# Fitting a minibinder to a Pedobacter DUF4369 protein

A tyrosine near the start of a helix marks this site on a DUF4369 domain-containing protein from Pedobacter yulinensis. An 83-residue minibinder is modelled against it. Every structure and outcome here is computed, and none comes from a binding measurement.

Target: MTVKTIRCYVLLSVIISIGLGCKKAVQVQPPVKGDLKINLLGNMVPQTFDIENGMFAVIQFKGSHLKYRFDLNRIDANYYVGLLAAAQKTSTTIKVYVTKQTEIVSMEK

Starting binder: QEFFSPEFLEMYDDAKAELKSVKDPEAKKFISRSLKDAAKAIKTGSKLPSRINIMFLYYAQNDNDLEKAYEAYKAAEKALRQQ

Structure prediction before any mutation:
Amino acid sequence: MTVKTIRCYVLLSVIISIGLGCKKAVQVQPPVKGDLKINLLGNMVPQTFDIENGMFAVIQFKGSHLKYRFDLNRIDANYYVGLLAAAQKTSTTIKVYVTKQTEIVSMEK
Amino acid sequence: QEFFSPEFLEMYDDAKAELKSVKDPEAKKFISRSLKDAAKAIKTGSKLPSRINIMFLYYAQNDNDLEKAYEAYKAAEKALRQQ
């Protein structure tokens, strides 16, 4: 049993631990701020970047006509700017989580 | 999670290495100041001003060309002032 038991705790409501090690067996969503629901958009490849109001990155992903917004004033914005830039440069995917359909909450490789 | 991804740090290092190749004096001055601010934020683990993140997004979009990133940033900045 490992300290990554936070993941196992998240699985508690789902399952008889199959145990071992942590499985994201359920639709684990990133932490939710307040009442907002966070949804997995998918594994996306950034295509273009633009700027809105000097405060938001506006991102188009390959295969989508929608524009997504990412707040550049967040304390953790630099982390995600690196992920976005690298994924765009190499045409690789990042996993994107959104709220309100088009507002990016977090991303991961 | 750290405030700066390895990907960001690699991009920062690339920009630092390219700085000496920048010809336009205004671009070079702006980029040099931005990289100094980034270095301080990296050292102290603090937030990077959003204008610097904007510059790095344009850097990536313009094939890691610092002068093109600067021109894109300045054009975007001008457009925002006129709204």

All mutations are in the binder. Each variant is built on the running best, initially the starting design, and compared with it.

## Phe3 to Met, Leu80 to Ala

Problem: What follows from mutating the N-terminal loop and helix 4 together?

Solution: Predicted affinity rises, and this variant becomes the running best. Met3 keeps phenylalanine's packing on target Ile75 and backbone hydrogen bond with Tyr79, while Ala80 gives up target Asn53. Binder Asp14, Lys47 and Leu48 gain polar contacts, but neither mutation can be credited alone.

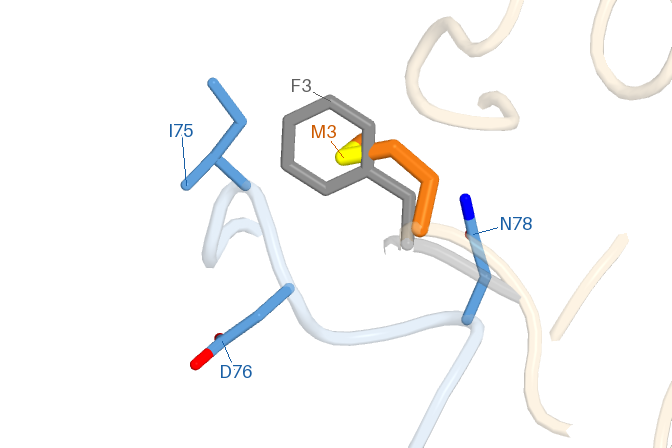
Phe3 to Met, old side chain gray and new orange, with target Ile75, Asp76 and Asn78 in blue. These views use one predicted model apiece and draw its polar contacts as dashes; the text goes by what most predictions agree on, which may be fewer bonds.

## Glu7 to His, Tyr58 to Asn

Problem: How do these replacements in helices 1 and 3 fare?

Solution: The variant ranks worse. His7 still lies against target Gly82, Leu83 and Ala86 but lacks glutamate's salt bridge to Lys109. Asn58 loses target Ile51. Either loss could matter.

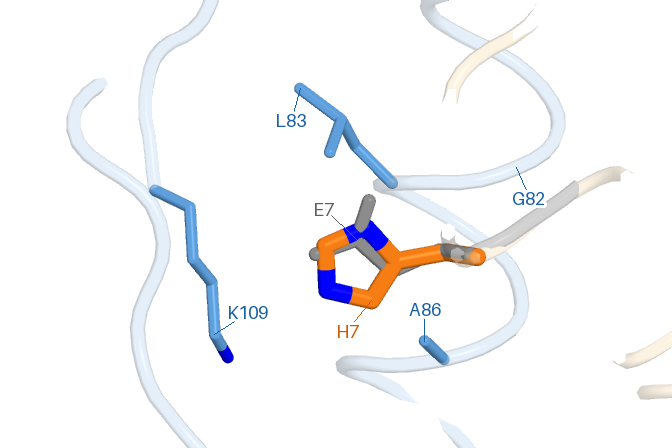
Glu7 to His, with target Gly82, Leu83, Ala86 and Lys109.

## Phe8 to Glu, Leu57 to Ile

Problem: What if helix 1 gains an acid and helix 3 a beta-branched residue?

Solution: The variant comes out far behind in the prediction, with no reliable placement on the target. Phe8 had covered target Val81 and Gly82, and Leu57 had met Phe49 and Val81. Charge against this nonpolar surface is a plausible cause.

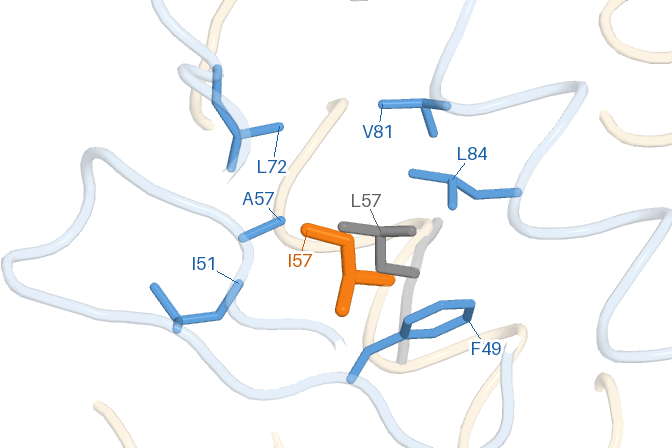
Leu57 to Ile, overlaid on the earlier pose, with target Phe49, Leu72 and Val81.

## Phe4 to Lys, Asp14 to Asn, Asn64 to His

Problem: What do two loop mutations and a neutralized helix 1 acid do?

Solution: Predicted affinity falls sharply. Lys4 only grazes target Asn78, where phenylalanine packed. Asn14 loses the salt bridge to target Lys89, though His64 still touches that lysine. Binder Met3 also loses its backbone bond with target Tyr79. No single cause is isolated.

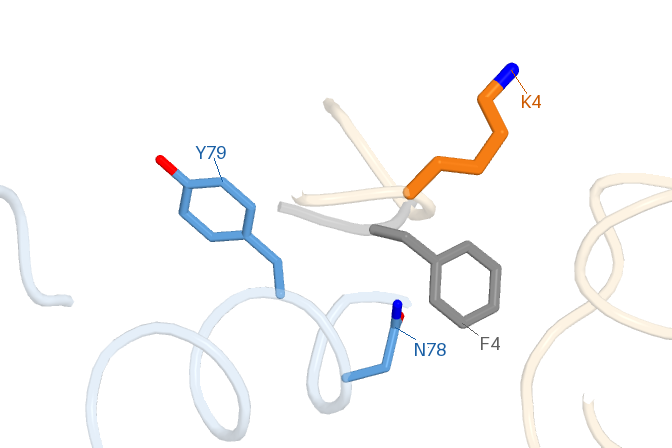
Phe4 to Lys, with target Asn78 and Tyr79.

## Glu2 to Asp, Phe4 to Glu, Leu48 to Ala

Problem: How do three smaller loop side chains compare?

Solution: The ranking hardly moves, so the running best stays. Asp2, like glutamate, skims target Tyr79. Glu4 and Ala48 stop packing on target Asn78, but Ala48 keeps its backbone hydrogen bond there. The original side chains appear dispensable.

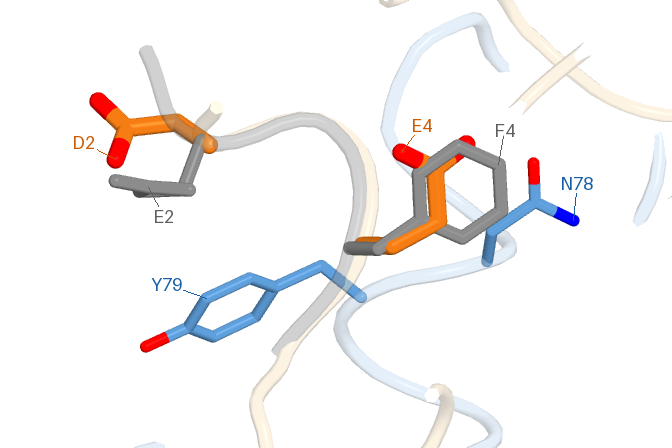
Phe4 to Glu and Glu2 to Asp, with target Asn78 and Tyr79.

## Tyr58 to Phe

Problem: What happens when this helix 3 ring loses its hydroxyl?

Solution: Predicted affinity holds level, and the mutation is not kept. Both rings rest on target Ile51, suggesting the hydroxyl adds little.

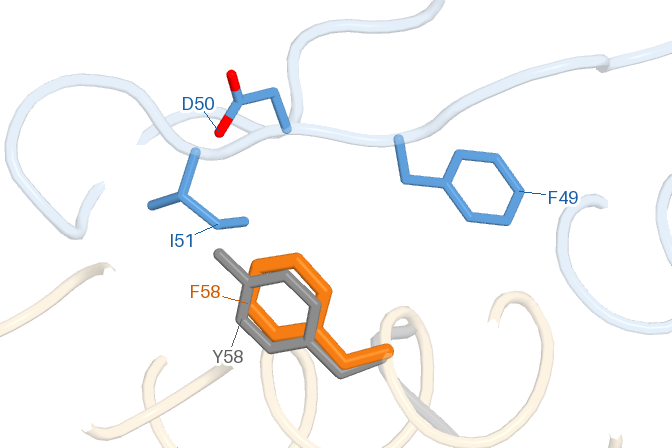
Tyr58 to Phe, with target Phe49, Asp50 and Ile51.

## Met3 to Glu, Lys47 to Glu, Leu48 to Tyr

Problem: What do two acids and a ring do in the loops?

Solution: This variant ranks far worse. Glu3 loses target Ile75 and the Tyr79 backbone bond. Glu47 abandons lysine's hydrogen bond to the target Leu72 backbone and its packing along Asn73, Arg74 and Ile75. Tyr48 touches target Asn78 without the backbone bond. These losses probably add up.

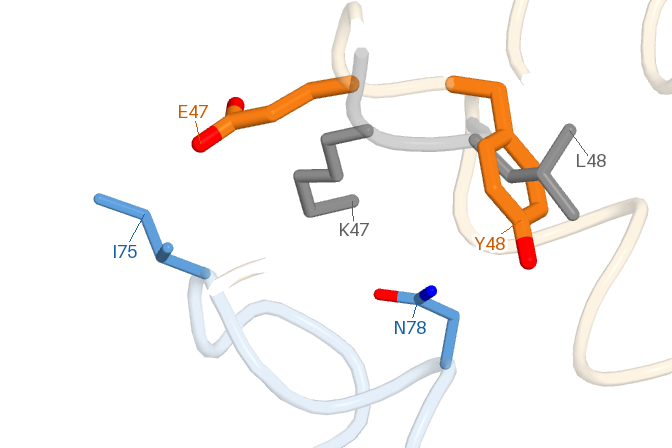
Lys47 to Glu and Leu48 to Tyr, with target Ile75 and Asn78 and the old binder overlaid on the new pose.

## Glu2 to Gln, Phe8 to Glu, Tyr58 to Phe

Problem: How does the helix 1 acid fare with different companions?

Solution: Predicted affinity drops steeply. Glu8 leaves target Val81 and Gly82 for Asn78, and Phe58 shifts from target Ile51 to Asp50. Since Phe58 was neutral alone and Gln2 still just brushes target Tyr79, Glu8 is the likeliest cause.

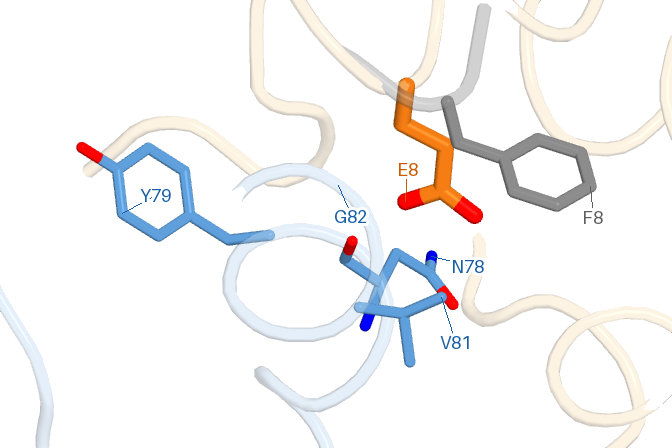
Phe8 to Glu, with target Asn78, Val81 and Gly82.

## Lys47 to Trp, Phe56 to Met

Problem: What if a loop gains a ring while helix 3 loses one?

Solution: The prediction puts this variant far behind. Met56 packs on target Val81, which phenylalanine scarcely reached, but Trp47 retains only Ile75 from lysine's contacts. A rigid ring may follow that target loop less well than a flexible chain.

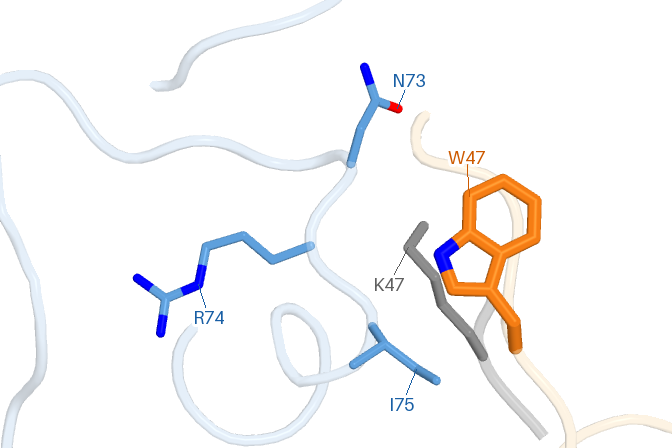
Lys47 to Trp, with target Asn73, Arg74 and Ile75 and the old binder overlaid on the new pose.

## Glu7 to Ile

Problem: What does a nonpolar residue do here in helix 1?

Solution: It ranks far worse. Ile7 keeps only target Ala86, losing Gly82, Leu83 and the Lys109 salt bridge. Binder Met3 and Ser5 also lose their hydrogen bonds with target Tyr79. Glutamate's reach and charge seem to help seat this whole segment.

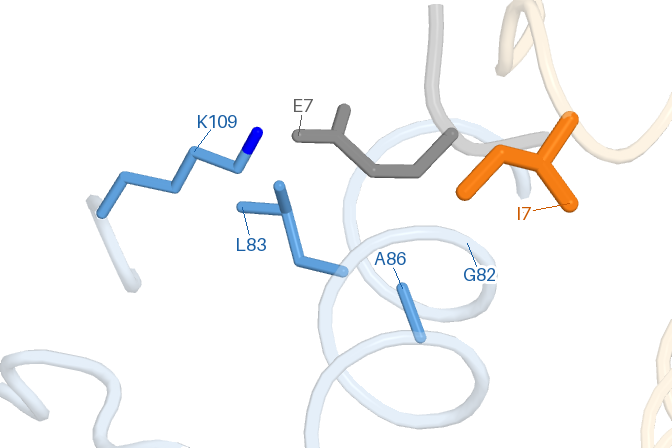
Glu7 to Ile, with target Gly82, Leu83, Ala86 and Lys109.

## Ser5 to Glu

Problem: What comes of an acid just before helix 1?

Solution: Predicted affinity falls a long way. Glu5 gains target Gly82, Leu83 and a salt bridge to Lys109, but loses serine's hydrogen bond to the Tyr79 backbone. Binder Glu7 loses those same Gly82 and Leu83 contacts, so the longer side chain apparently displaces its neighbor.

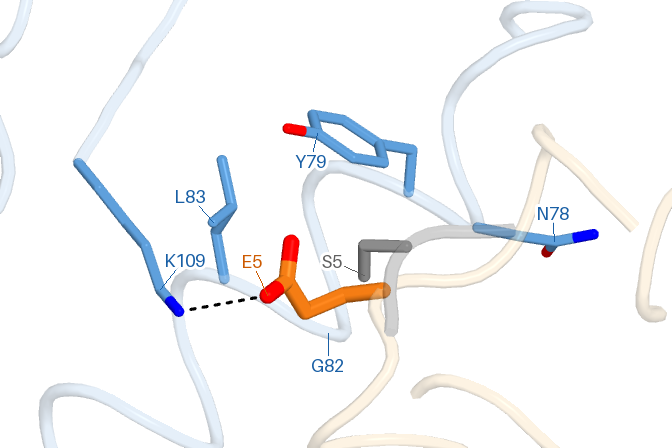
Ser5 to Glu, with target Tyr79, Gly82, Leu83 and Lys109.

## Glu7 to Lys, Lys47 to Val, Ala60 to Leu

Problem: How does a charge reversal combine with two nonpolar replacements?

Solution: The variant ranks far worse and finds no dependable pose. Lys7 could repel target Lys109, Val47 may be too short for the target loop, and Leu60 might crowd target Ala85, where alanine fitted. These explanations cannot be separated.

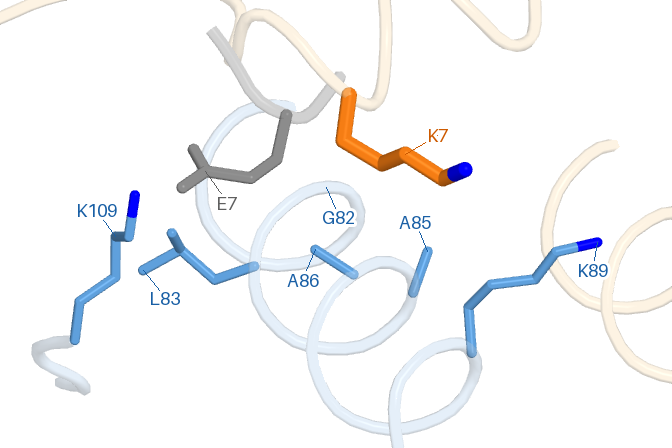
Glu7 to Lys, with target Leu83, Ala86, Lys89 and Lys109.

## Glu2 to Pro, Tyr12 to Phe, Tyr58 to Phe

Problem: What do an N-terminal proline and two fewer helix hydroxyls bring?

Solution: The variant comes out ahead in the prediction and becomes the running best. Pro2 packs on target Tyr79, which glutamate only brushed, Phe12 stays off the target, and Phe58 keeps target Ile51. Proline often stacks well on aromatic rings, though its effect is not isolated. The gain comes despite binder Asp14 losing its salt bridge to target Lys89.

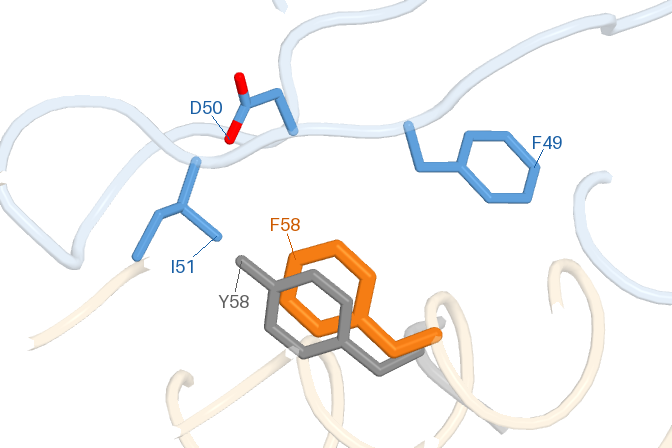
Tyr58 to Phe, with target Phe49, Asp50 and Ile51.

## Asn53 to Leu

Problem: What if a helix 3 amide becomes a similarly sized hydrocarbon?

Solution: Predicted affinity rises, and Leu53 joins the running best. Asparagine hydrogen-bonded to target Asn78 and touched Val81, whereas leucine nestles among Leu72, Ala77 and Val81. Filling this nonpolar patch seems worth more than the hydrogen bond.

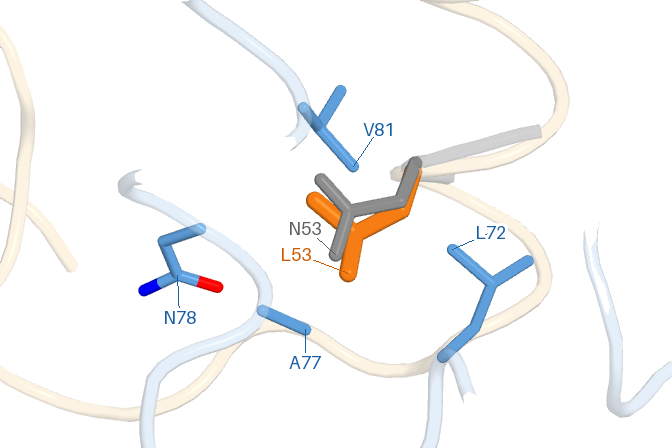
Asn53 to Leu, with target Leu72, Ala77, Asn78 and Val81.

## Leu48 to Phe, Ile54 to Val

Problem: How does enlarging a loop residue while trimming helix 3 turn out?

Solution: It ranks much worse. Phe48 preserves leucine's contacts with target Asn78, but Val54 keeps only target Ile51, losing Gly54 and Leu72. The binder's N-terminal contacts also thin out. Underfilling may contribute, though Phe48 could share the blame.

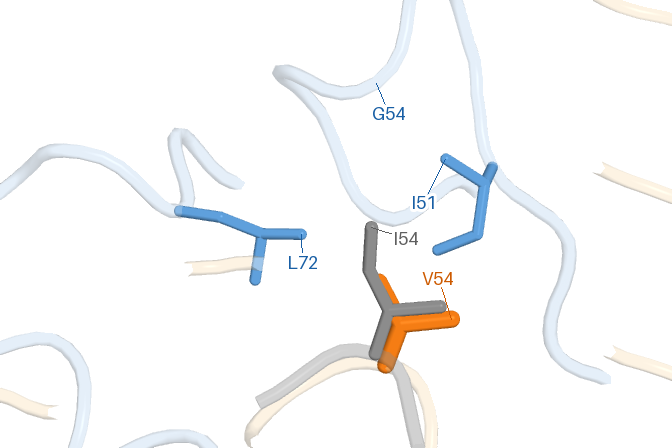
Ile54 to Val, with target Ile51, Gly54 and Leu72.

## Ile54 to Tyr

Problem: What does a large ring do at this helix 3 position?

Solution: Predicted affinity is about unchanged, and Ile54 stays. Tyr54 keeps isoleucine's partners, adds target Phe56, and hydrogen-bonds to the target backbone at Met55 and Phe56. Losses elsewhere, including binder Ser50's bond to target Leu72, may offset this.

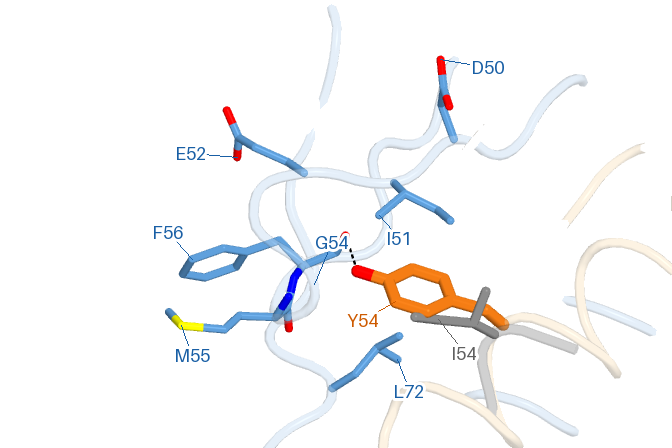
Ile54 to Tyr, with target Ile51, Gly54, Met55, Phe56 and Leu72.

## Leu57 to Val

Problem: What follows from shortening this helix 3 side chain?

Solution: The two designs rank about equally, and Leu57 is retained. Valine keeps target Phe49 and trades Val81 for Ile51, apparently one nonpolar fit for another.

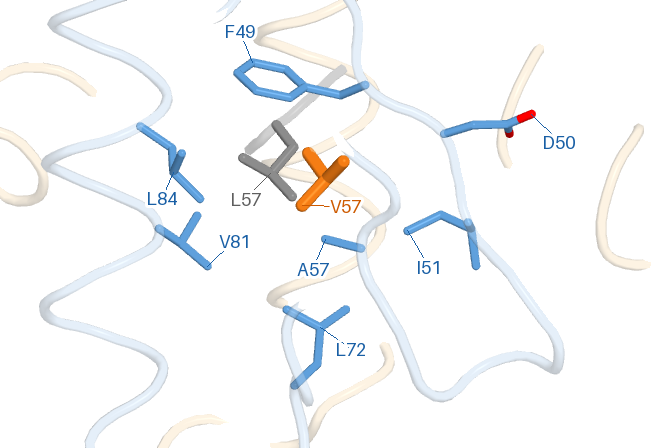
Leu57 to Val, with target Phe49, Ile51 and Val81.

## Lys47 to Phe, Leu57 to Trp

Problem: How do added rings in the loop and helix 3 fare?

Solution: Predicted affinity falls heavily. Trp57 extends leucine's contacts to target Ala57, Ile59, Leu84 and Ala85 and hydrogen-bonds to Gln88. Phe47, however, holds only target Ile75. Every variant replacing Lys47 has fared badly, which makes that loss suspect, though tryptophan's bulk may also disturb the fit.

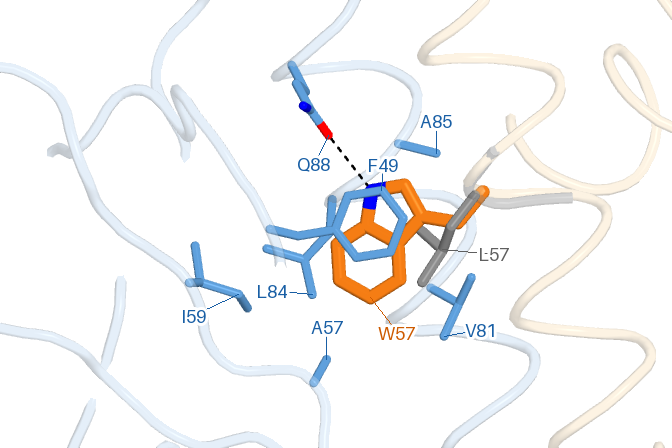
Leu57 to Trp, with target Phe49, Val81, Leu84 and Gln88 and the old binder overlaid on the new pose.

## Gln1 to Ser, Phe58 to Tyr

Problem: What do a smaller first residue and a restored helix 3 hydroxyl do?

Solution: The prediction shows no clear difference, so neither is kept. Ser1 loses glutamine's contact with target Tyr79, while Tyr58 rests on target Ile51 as phenylalanine did.

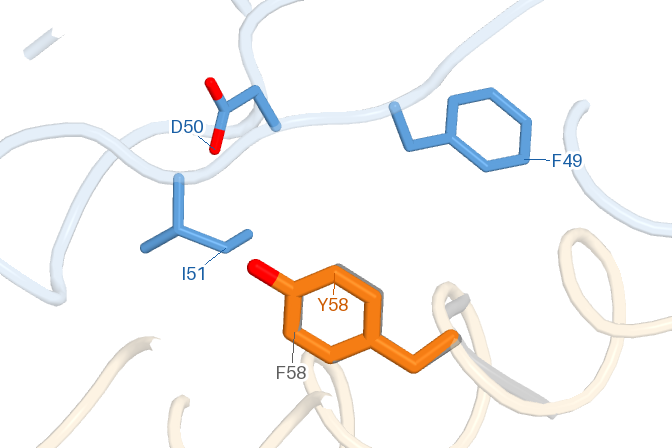
Phe58 to Tyr, with target Phe49, Asp50 and Ile51.

## What the target wants

The best design overall carries Glu2 to Pro, Phe3 to Met, Tyr12 to Phe, Asn53 to Leu, Tyr58 to Phe and Leu80 to Ala. It ranks far better than the start, with a confidently predicted interface.

Final binder: QPMFSPEFLEMFDDAKAELKSVKDPEAKKFISRSLKDAAKAIKTGSKLPSRILIMFLFYAQNDNDLEKAYEAYKAAEKAARQQ

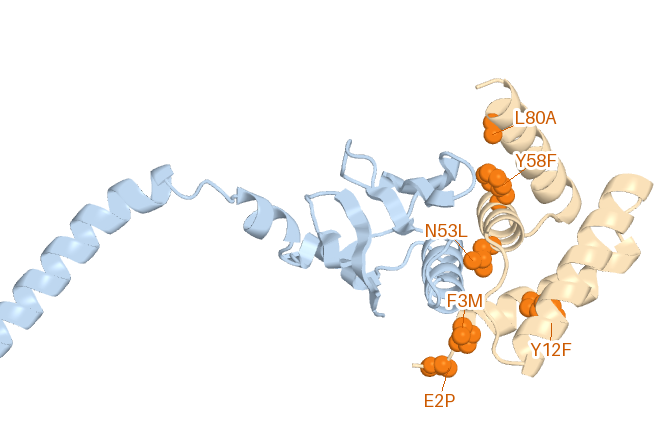
The final complex, target pale blue and binder pale orange, with mutated side chains as orange spheres.

Along the target helix, the predictions favor binder Met3 and a small Ser5 hydrogen-bonding to the Tyr79 backbone, Glu7 paired with target Lys109, and Phe8 over target Val81 and Gly82. They also favor the long, flexible binder Lys47 along target Leu72 to Ile75, although it was only ever replaced alongside other mutations.

Binder helix 3 does best in the predictions with nonpolar packing: leucine at 53 against target Leu72, Ala77 and Val81, isoleucine or tyrosine at 54, leucine or valine at 57, and either phenylalanine or tyrosine at 58 over target Ile51.

The predictions disfavor glutamate at binder position 5, probably also at 8, and replacing Glu7 or Lys47, even when a variant gains contacts elsewhere.